Engineer: The target is a bacterial ASCH domain-containing protein, with this sequence: MSFSITTEQIKSGTKDVTRRSGWIFLKPGDLIRPVLKAMGLRPGEKIQALRAPIRIVAVRREPLRAMLDDLDYGYDEVRREGYEGHAQYGHPDAWVRMFCASHKGATPDSLITRIEFEYTDIED

The starting minibinder is: NLNVRITVRVHDSTDNEALEERIARELRRVVEELGGRLDPSEIIRRATQIIGVPIAKVHYVLSPDGSELKINFVAEDGVEYDVLIEVSPAQ

A model of the two together, with the target as the first chain:
């Protein structure tokens, strides 16, 4: 699973929720390695793991606008996404606009996959 | 005898039932050619050809017993494709 924007939050362990358009088949207990990039590798270049695998804790479909309809929820989710104190995207309205700008066809009414995860010390 | 179940979901704003069924049908043939062995590299290679659009990112989760493969594709236009492949003995 790629974390190219929230890379430092993954390394530090301050992020524990990610929202994606897909990944609907993930289940609690699944293990996924967080990576920097999964594309554009040059000859001899390897996928760069950011840390040990994450364990999926919960997966649900919900409207993206849930973060707007309940601002206590929205601000907590911005924090869990790793954007607490972020100058540009540290609040629900801006975060949702950023999501819609980066996901083709997404609107606040779109169902998204909300993935909650925990960090592990599992070595390969 | 093997039971092969393949579920495909395309995540955009349109109805994709026919596309999802076609991808699943073609991937079923691939899994049958492999004798039910879920080789992530080969399945991803064949699935990319079947999907037929440029793919920017791919990730997979293979179950420890090798019976369940989950794949997330992100196309260059941002559309995501989810694939679930399940193989079990026929009983």
């Amino acid at each position: 699973m790629s974390f190219s924007i929230t890379t430092e939050q993954i390394k530090s362990g301050t992020k524990d929720v990610t929202r994606r358009s897909g990944w609907i088949f993930l289940k609690p207990g699944d293990l996924i390695r967080p990576v920097l990039k999964a594309m554009g590798l040059r000859p001899g270049e390897k996928i760069q793991a950011l840390r040990a695998p994450i364990r999926i804790v919960a997966v649900r479909r919900e409207p993206l606008r849930a973060m707007l309809d309940d601002l206590d929820y929205g601000y907590d989710e911005v924090r869990r996404e790793g954007y607490e104190g972020h100058a540009q995207y540290g609040h629900p309205d801006a975060w949702v606009r950023m999501f819609c700008a980066s996901h083709k066809g997404a609107t606040p009414d779109s169902l998204i996959t909300r993935i909650e995860f925990e960090y592990t010390d599992i070595e390969d | 005898n093997l039971n092969v179940r393949i579920t495909v979901r395309v995540h955009d704003s349109t109805d994709n039932e026919a596309l999802e069924e076609r991808i699943a049908r073609e991937l079923r043939r691939v899994v049958e050619e492999l004798g039910g062995r879920l080789d992530p590299s080969e399945i991803i290679r064949r699935a990319t050809q079947i999907i037929g659009v440029p793919i920017a990112k791919v990730h997979y989760v293979l179950s420890p017993d090798g019976s369940e493969l989950k794949i997330n594709f992100v196309a260059e236009d941002g559309v995501e494709y989810d694939v679930l492949i399940e193989v079990s003995p026929a009983q």

Analyst: The structures are models, so every effect on binding is a prediction, not a measurement.

Engineer: Do the binder mutations p.His11Phe and p.Val61Ile push affinity up or down?

Analyst: Up, by prediction. On strand 1, Phe11 keeps histidine's contacts with target Ser21, Gly22 and Ile24 and adds Arg61. On strand 2, Ile61 still meets target Ile32 and also reaches Asp30. Extra nonpolar coverage may help, though neither mutation is isolated. Both enter the parent sequence.

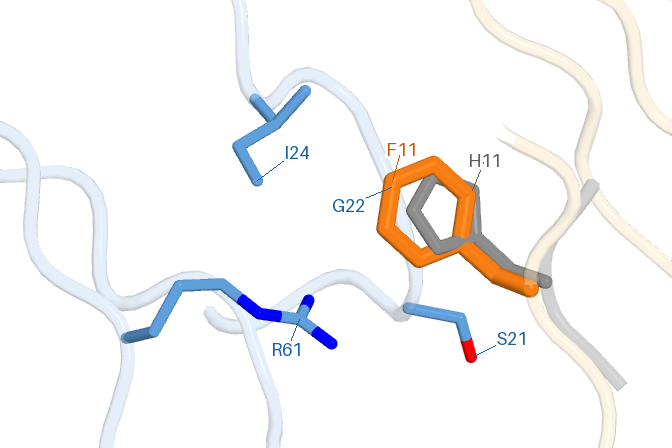
Binder p.His11Phe beside target Ser21, Gly22, Ile24 and Arg61, with the old side chain gray, the new one orange and the target blue. Dashes in these pictures mark polar contacts in a single prediction; the discussion ignores those that don't recur across predictions.

Engineer: Weaker or stronger: the binder with p.Phe11Leu and p.Asp82Asn?

Analyst: Weaker in the model. Leu11 touches only target Ile24, suggesting it covers this loop less well than a ring. On strand 4, Asn82 keeps its hydrogen bonds to the backbone of target Trp23 and Ile24 but fits less snugly against Gly22 and Trp23. The parent sequence stands.

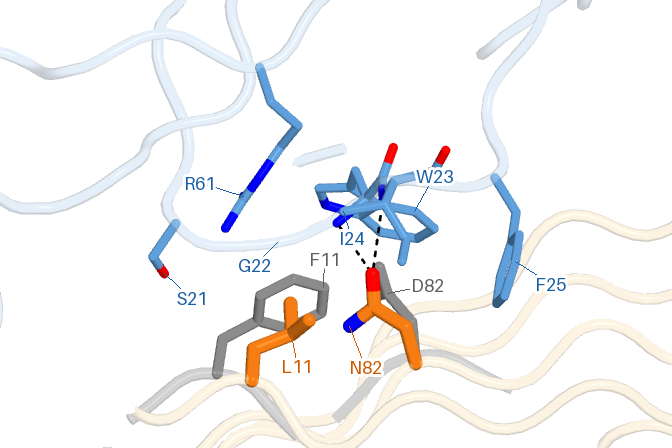
Binder p.Phe11Leu and p.Asp82Asn with target Ser21 through Phe25 and Arg61.

Engineer: Do p.Glu68Phe, p.Asn72Arg and p.Asp82Asn confer improved recognition of the target?

Analyst: No, predicted recognition worsens sharply, and the binder repositions. On strand 3, Arg72 gives up a hydrogen bond to target Trp23 and brings positive charge near target Arg20, a plausible repulsion. Phe68 finds no lasting partner, and Asn82 again loses close contacts. None is kept.

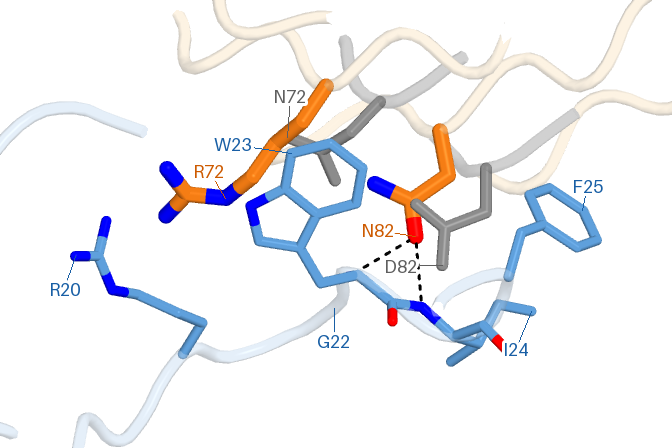
Binder p.Asn72Arg and p.Asp82Asn with target Arg20 and Gly22 through Phe25.

Engineer: Do p.Lys57Glu, p.Asn72Ala and p.Glu80Asp render the binder less effective at binding?

Analyst: Yes, the prediction is less effective, so they are dropped. Ala72 cannot hydrogen-bond to target Trp23. The shorter Asp80 still bonds to the backbone of target Ser21 and Gly22 but sits less closely against Gly22. Binder position 57 only grazes the target either way.

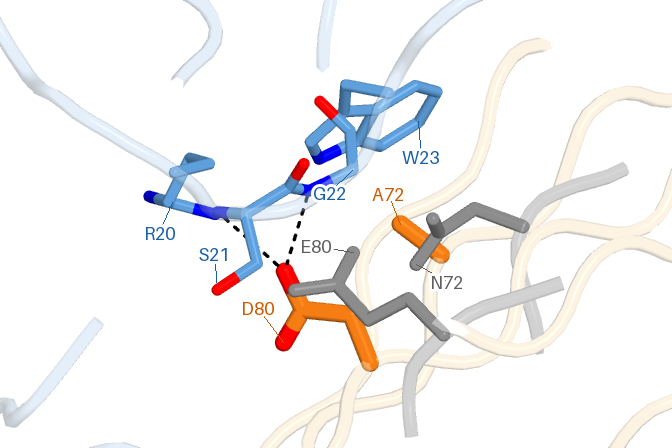
Binder p.Asn72Ala and p.Glu80Asp with target Arg20 through Trp23.

Engineer: I'd welcome your opinion on whether p.Ile61Phe, p.Lys70Arg and p.Val83Leu raise or lower affinity.

Analyst: They lower predicted affinity greatly and are discarded. Phe61 trades target Asp30 for Trp23 and Leu26. Arg70 preserves lysine's salt bridge to target Asp30 and bond to the Phe25 backbone, while Leu83 stays peripheral. Crowding is possible, but the contacts don't explain so large a drop.

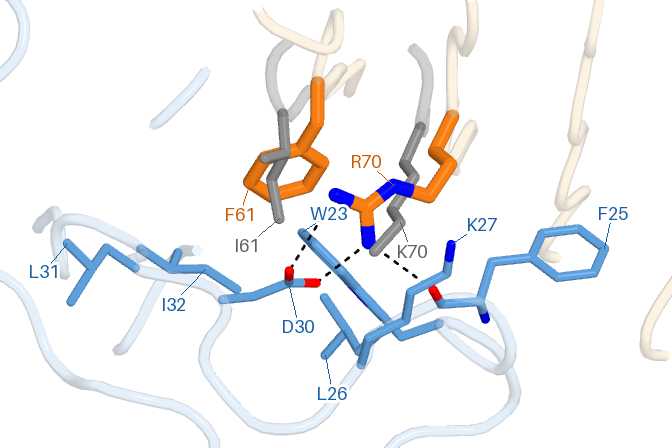
Binder p.Ile61Phe and p.Lys70Arg with target Trp23, Phe25, Leu26, Asp30 and Ile32.

Engineer: Weaker or stronger with p.Ile55Trp and p.Val58Asp?

Analyst: Neither, by prediction. Binder Ile55 brushes target Met39 and Val58 rests against it, while neither replacement holds a contact. That patch seems to contribute little in this arrangement. The parent sequence stays.

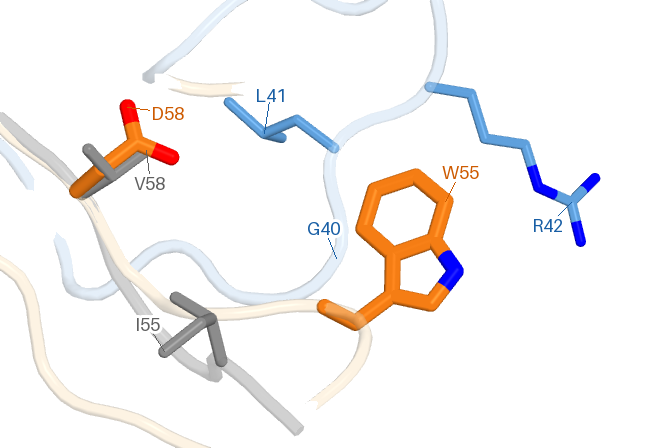
Binder p.Ile55Trp and p.Val58Asp near target Gly40, Leu41 and Arg42, with the old binder overlaid on the new pose.

Engineer: Does recognition improve with p.Thr7Val, p.Arg29Glu, p.Thr48Ile and p.Gln49Glu?

Analyst: Yes, modeled recognition improves, and all four are carried forward. Like threonine, Val7 lies against target Phe25, but swapping a hydroxyl for a methyl may suit that ring better. On helix 2, Ile48 skims target Leu41, which binder Val58 now meets too. Neither glutamate engages the target, and the credit can't be divided.

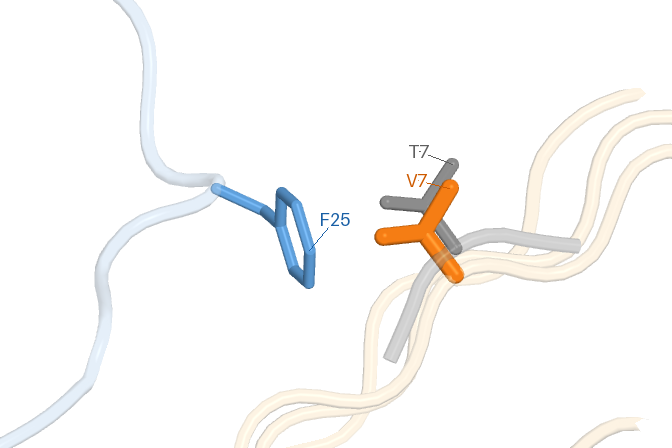
Binder p.Thr7Val beside target Phe25.

Engineer: Is the binder less effective with p.Phe11Ala and p.His59Glu?

Analyst: Yes, much less in the prediction, so neither is kept. Ala11 retains only target Ser21, abandoning Gly22, Ile24 and Arg61. Glu59 reproduces histidine's bonds to the backbone of target Met1 and Ser2, so the missing ring is the likelier cause. Binder Lys57 also ends up near the like-charged target Arg20.

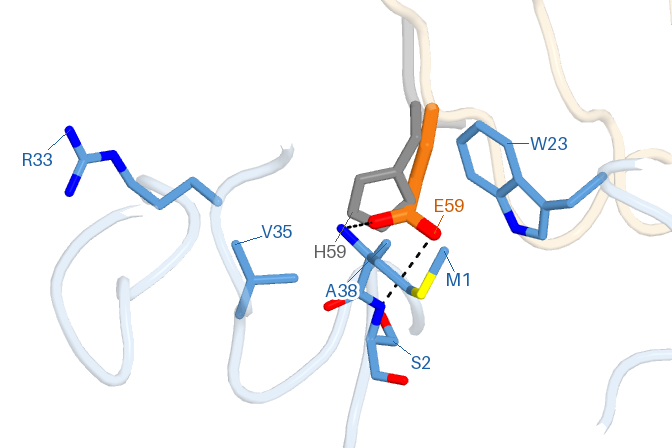
Binder p.His59Glu with target Met1, Ser2, Trp23 and Ala38.

Engineer: Which way do p.Lys57Glu, p.His59Glu and p.Ile61Val push affinity?

Analyst: Up, in the model, and the binder settles into a new position. Glu57 hydrogen-bonds to target Ser2 and Ser4. Glu59 leaves the target's first two residues for a salt bridge with Arg20 and hydrogen bonds to Trp23 and the Ile5 backbone. Val61 keeps target Asp30 and Ile32, and binder Ser41 gains a bond to the target's Ile47 backbone. All three join the parent sequence.

Engineer: Yet each glutamate also appears in an earlier trial that loses ground.

Analyst: With different companions, and without these new bonds. Making both strand 2 positions acidic may let the strand settle near target Arg20, though Val61 could also contribute.

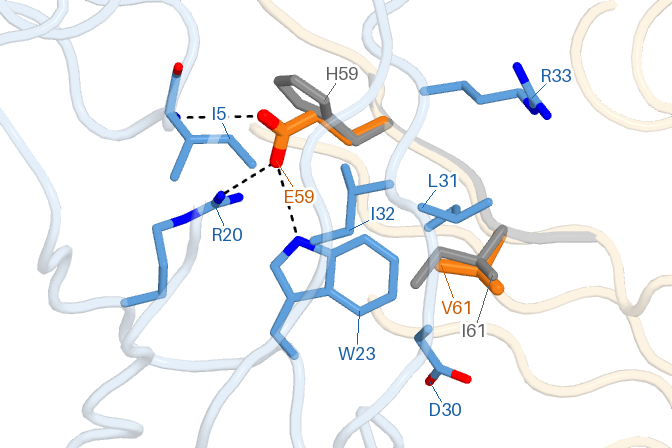
Binder p.His59Glu and p.Ile61Val with target Ile5, Arg20, Trp23, Asp30 and Ile32, with the old binder overlaid on the new pose.

Engineer: Stronger or weaker with p.Thr14Leu and p.Ile55Val?

Analyst: Neither, as computed. Binder loop position 14 stays clear of the target, and the smaller Val55 loosens its contact with target Met39 at no evident cost. The parent sequence is unchanged.

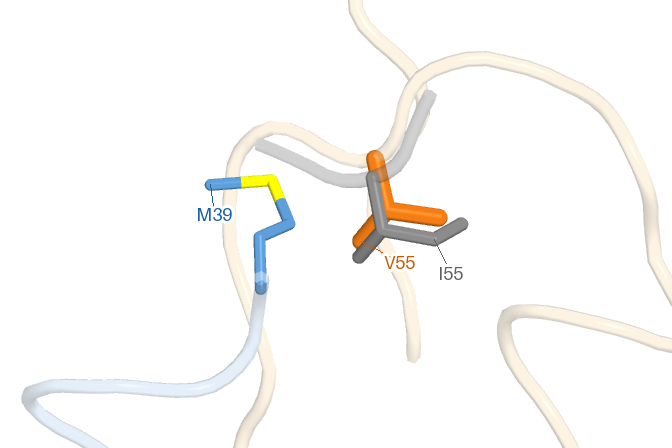
Binder p.Ile55Val beside target Met39.

Engineer: Do p.Glu21Ala and p.Ile55Val confer better recognition?

Analyst: No, predicted recognition worsens, and both are dropped. Val55 again just brushes target Met39. Since the previous trial tolerates that, suspicion falls on Ala21 in helix 1. That position has no target partner, so any effect is presumably indirect; binder Ile48 does lose target Met39, and Tyr60 loses Ile47.

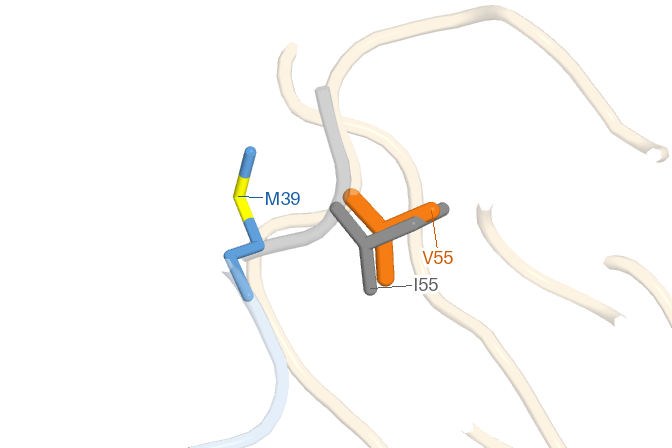
Binder p.Ile55Val next to target Met39.

Engineer: Do p.Arg9Lys, p.Ile55Val and p.Ala90Leu make the binder less effective?

Analyst: Yes, far less by prediction. Lys9 still meets target Ile24, Val55 eases off Met39, and Leu90 has no partner. The binder moves, and its Ser41 releases target Ile47, but the local contacts don't show why. None is retained.

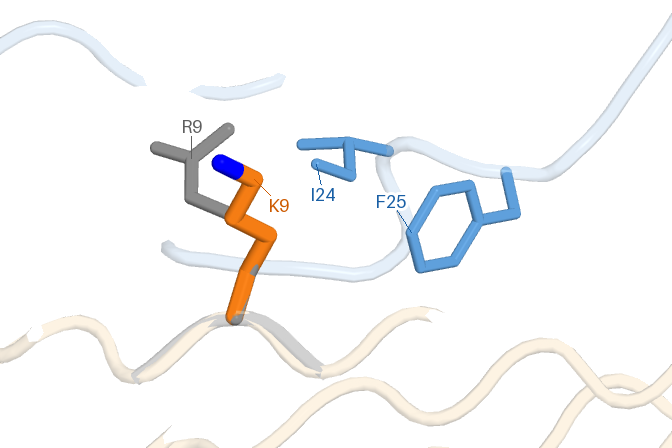
Binder p.Arg9Lys near target Ile24 and Phe25, with the old binder overlaid on the new pose.

Engineer: Does affinity go up or down with p.Arg9Glu, p.Tyr60Leu, p.Val61Asn and p.Ile71Phe?

Analyst: Far down in the model, so they are set aside. Binder Tyr60 pairs backbone to backbone with target Arg33 and lies against Val35 and Ile47. Leu60 loses all of that hold, which suggests the ring helps seat strand 2. Asn61 gains a bond to the target's Leu31 backbone, Glu9 keeps Ile24, and Phe71 makes no lasting contact.

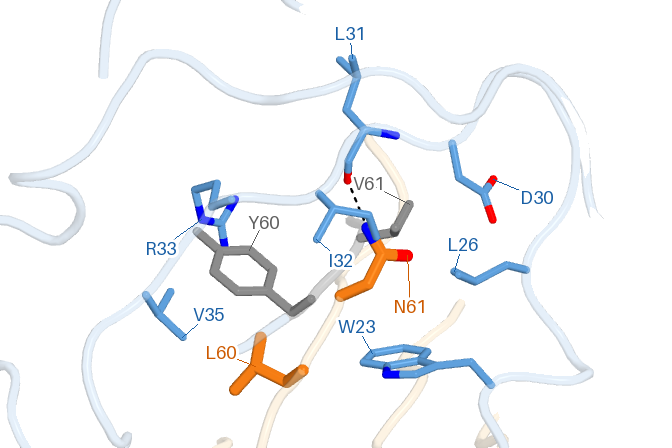
Binder p.Tyr60Leu and p.Val61Asn with target Trp23, Leu31, Ile32, Arg33 and Val35.

Engineer: Weaker or stronger: the binder with p.Lys70Ile and p.Asp82Ile?

Analyst: Neither, by prediction. The salt bridge to target Asp30 goes, as do hydrogen bonds to the backbone of Trp23, Ile24 and Phe25. Both isoleucines still lie against target Trp23 and Phe25, so nonpolar contact may compensate, as may a new salt bridge from binder Glu68 to target Lys27. The parent sequence remains.

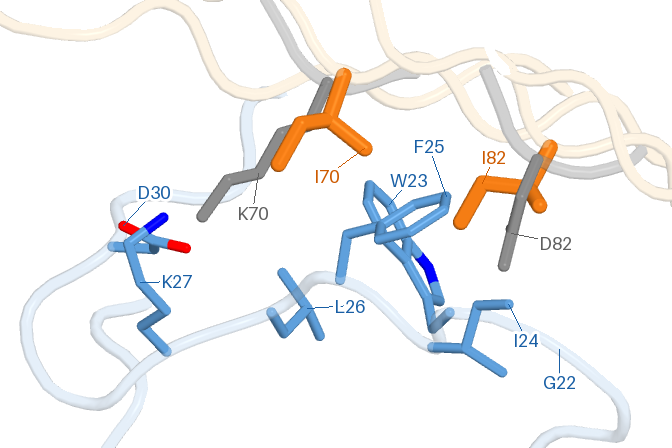
Binder p.Lys70Ile and p.Asp82Ile with target Trp23, Ile24, Phe25, Lys27 and Asp30.

Engineer: Is the target better recognized with p.Ser41Gln and p.Glu42Lys?

Analyst: No, modeled recognition declines, and neither is kept. On helix 2, Ser41 nestles against target Lys46 and Ile47 and bonds to the latter's backbone. Gln41, perhaps too long, does none of this. Lys42 makes no lasting contact, and binder Arg45 lets go of target Leu41, Arg42 and Pro43.

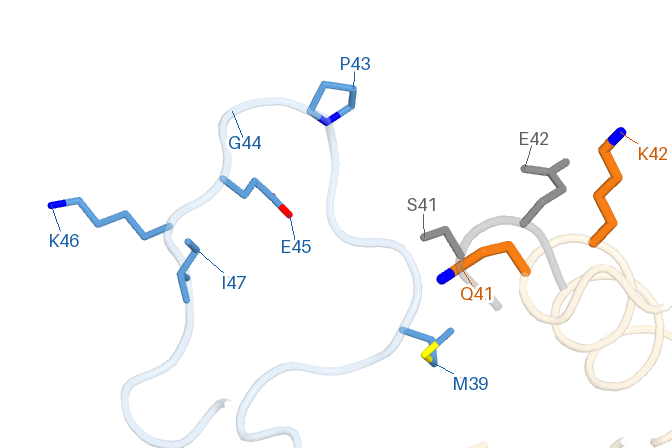
Binder p.Ser41Gln and p.Glu42Lys with target Pro43 through Ile47.

Engineer: Do p.Arg9Glu, p.Phe11Tyr, p.Glu57Asp and p.Asp77Arg leave the binder less effective?

Analyst: Yes, predicted binding is much poorer, so all are dropped. Glu9 loses target Ile24, the shorter Asp57 bonds to Ser2 but no longer Ser4, and Arg77 puts positive charge beside target Lys104. Tyr11 preserves phenylalanine's contacts. Several liabilities coincide, so none can be singled out.

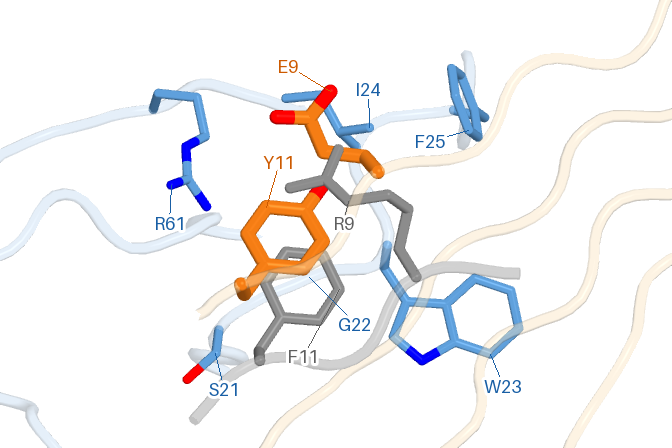
Binder p.Arg9Glu and p.Phe11Tyr with target Ser21 through Phe25 and Arg61.

Engineer: What is your view of affinity with p.Asp12Val, p.Asn16Asp and p.Pro64Lys: up or down?

Analyst: Sharply down, as computed. Of these binder loop residues, only Asp12 even grazes the target, at Lys104 and Gly105. Yet the binder slides: its Arg9 and Phe11 move onto target Phe25, and its Val7 comes off. Altered loop shape may be responsible. The parent sequence holds.

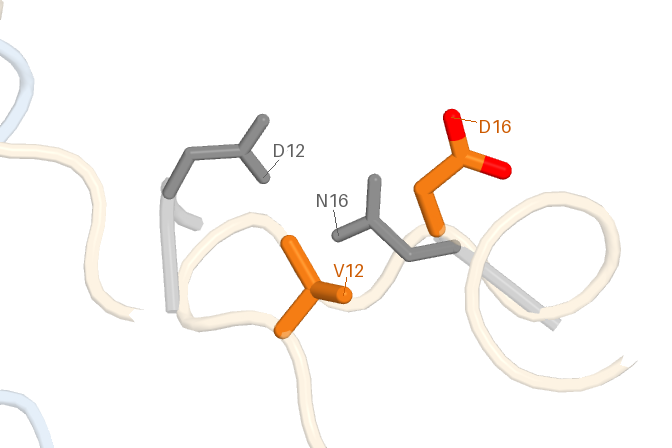
Binder p.Asp12Val and p.Asn16Asp, with the old binder overlaid on the new pose and no target residue near enough to draw.

Engineer: Stronger or weaker with p.Asp15Gly, p.Ile55Val and p.Pro64Lys?

Analyst: Much weaker by prediction, and none is kept. Val55 only skims target Met39, and binder positions 15 and 64 have no partner, yet strand 1 slips in the same way. Adding glycine and removing proline could both loosen loops, though the contacts can't confirm it.

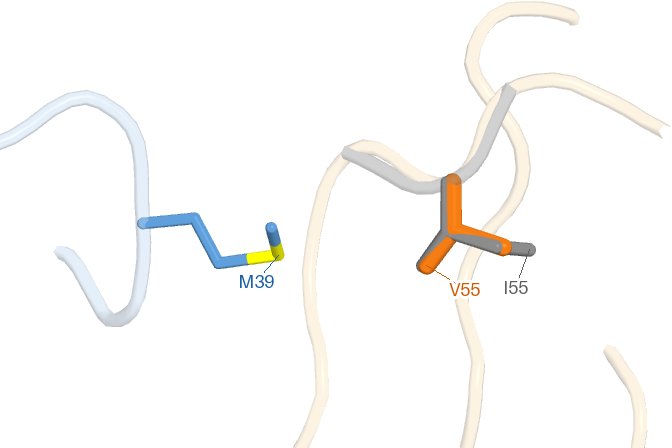
Binder p.Ile55Val near target Met39, with the old binder overlaid on the new pose.

Engineer: Do p.Asp12Asn and p.Pro40Glu confer improved recognition?

Analyst: No, predicted recognition falls steeply, so both are discarded. Asn12 loses the faint contact with target Lys104 and Gly105, and Glu40 loses proline's brush with target Ile47. Strand 1 slips again. Both trials replacing Asp12 fare badly, hinting that it helps position the binder, but neither isolates it.

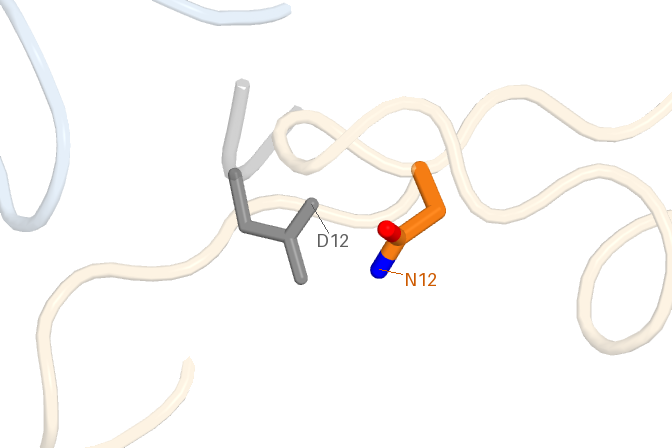
Binder p.Asp12Asn, with the old binder overlaid on the new pose and no target residue near enough to draw.

Engineer: Which design comes out best overall?

Analyst: The parent sequence from trial 9, predicted to bind far better than the start, with a confidently modeled interface. It carries p.Thr7Val, p.His11Phe, p.Arg29Glu, p.Thr48Ile, p.Gln49Glu, p.Lys57Glu and p.His59Glu, with position 61 back at valine: NLNVRIVVRVFDSTDNEALEERIARELREVVEELGGRLDPSEIIRRAIEIIGVPIAEVEYVLSPDGSELKINFVAEDGVEYDVLIEVSPAQ

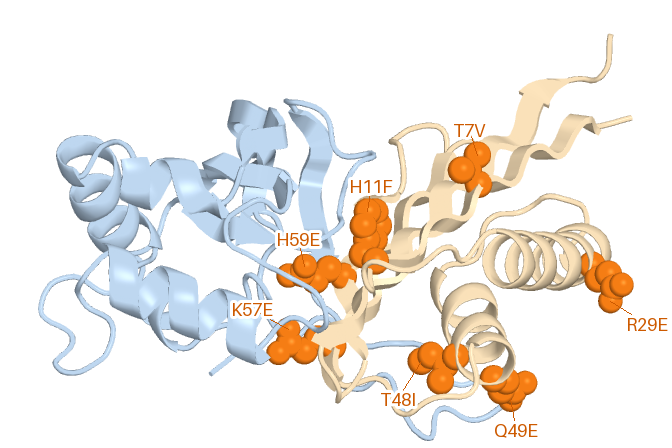
The final complex, with the target pale blue, the binder pale orange and side chains that differ from the start as orange spheres.

Engineer: So what does this target want from a binder?

Analyst: The predictions favor covering the target's Ser21 to Phe25 loop with binder Val7, Arg9 and Phe11, supported by hydrogen bonds from Glu80. Binder Lys70 and Asp82 also bond there, although paired isoleucines do about as well. On strand 2, they favor glutamates at 57 and 59, facing target Ser2, Ser4 and Arg20, then Tyr60 along target Arg33 and Val35, and a modest aliphatic residue at 61 against target Ile32. Binder Asn72 offers another hydrogen bond to target Arg20, and small, polar Ser41 holds helix 2 against target Ile47.

They disfavor losing the rings at binder positions 11 and 60, shortening Glu57 or Glu80, and placing positive charge near target Arg20 or Lys104. They also favor leaving binder Asp12, Pro40 and Pro64 alone, despite their slight or absent contacts. Because the mutations come in groups, each single-residue preference remains an inference.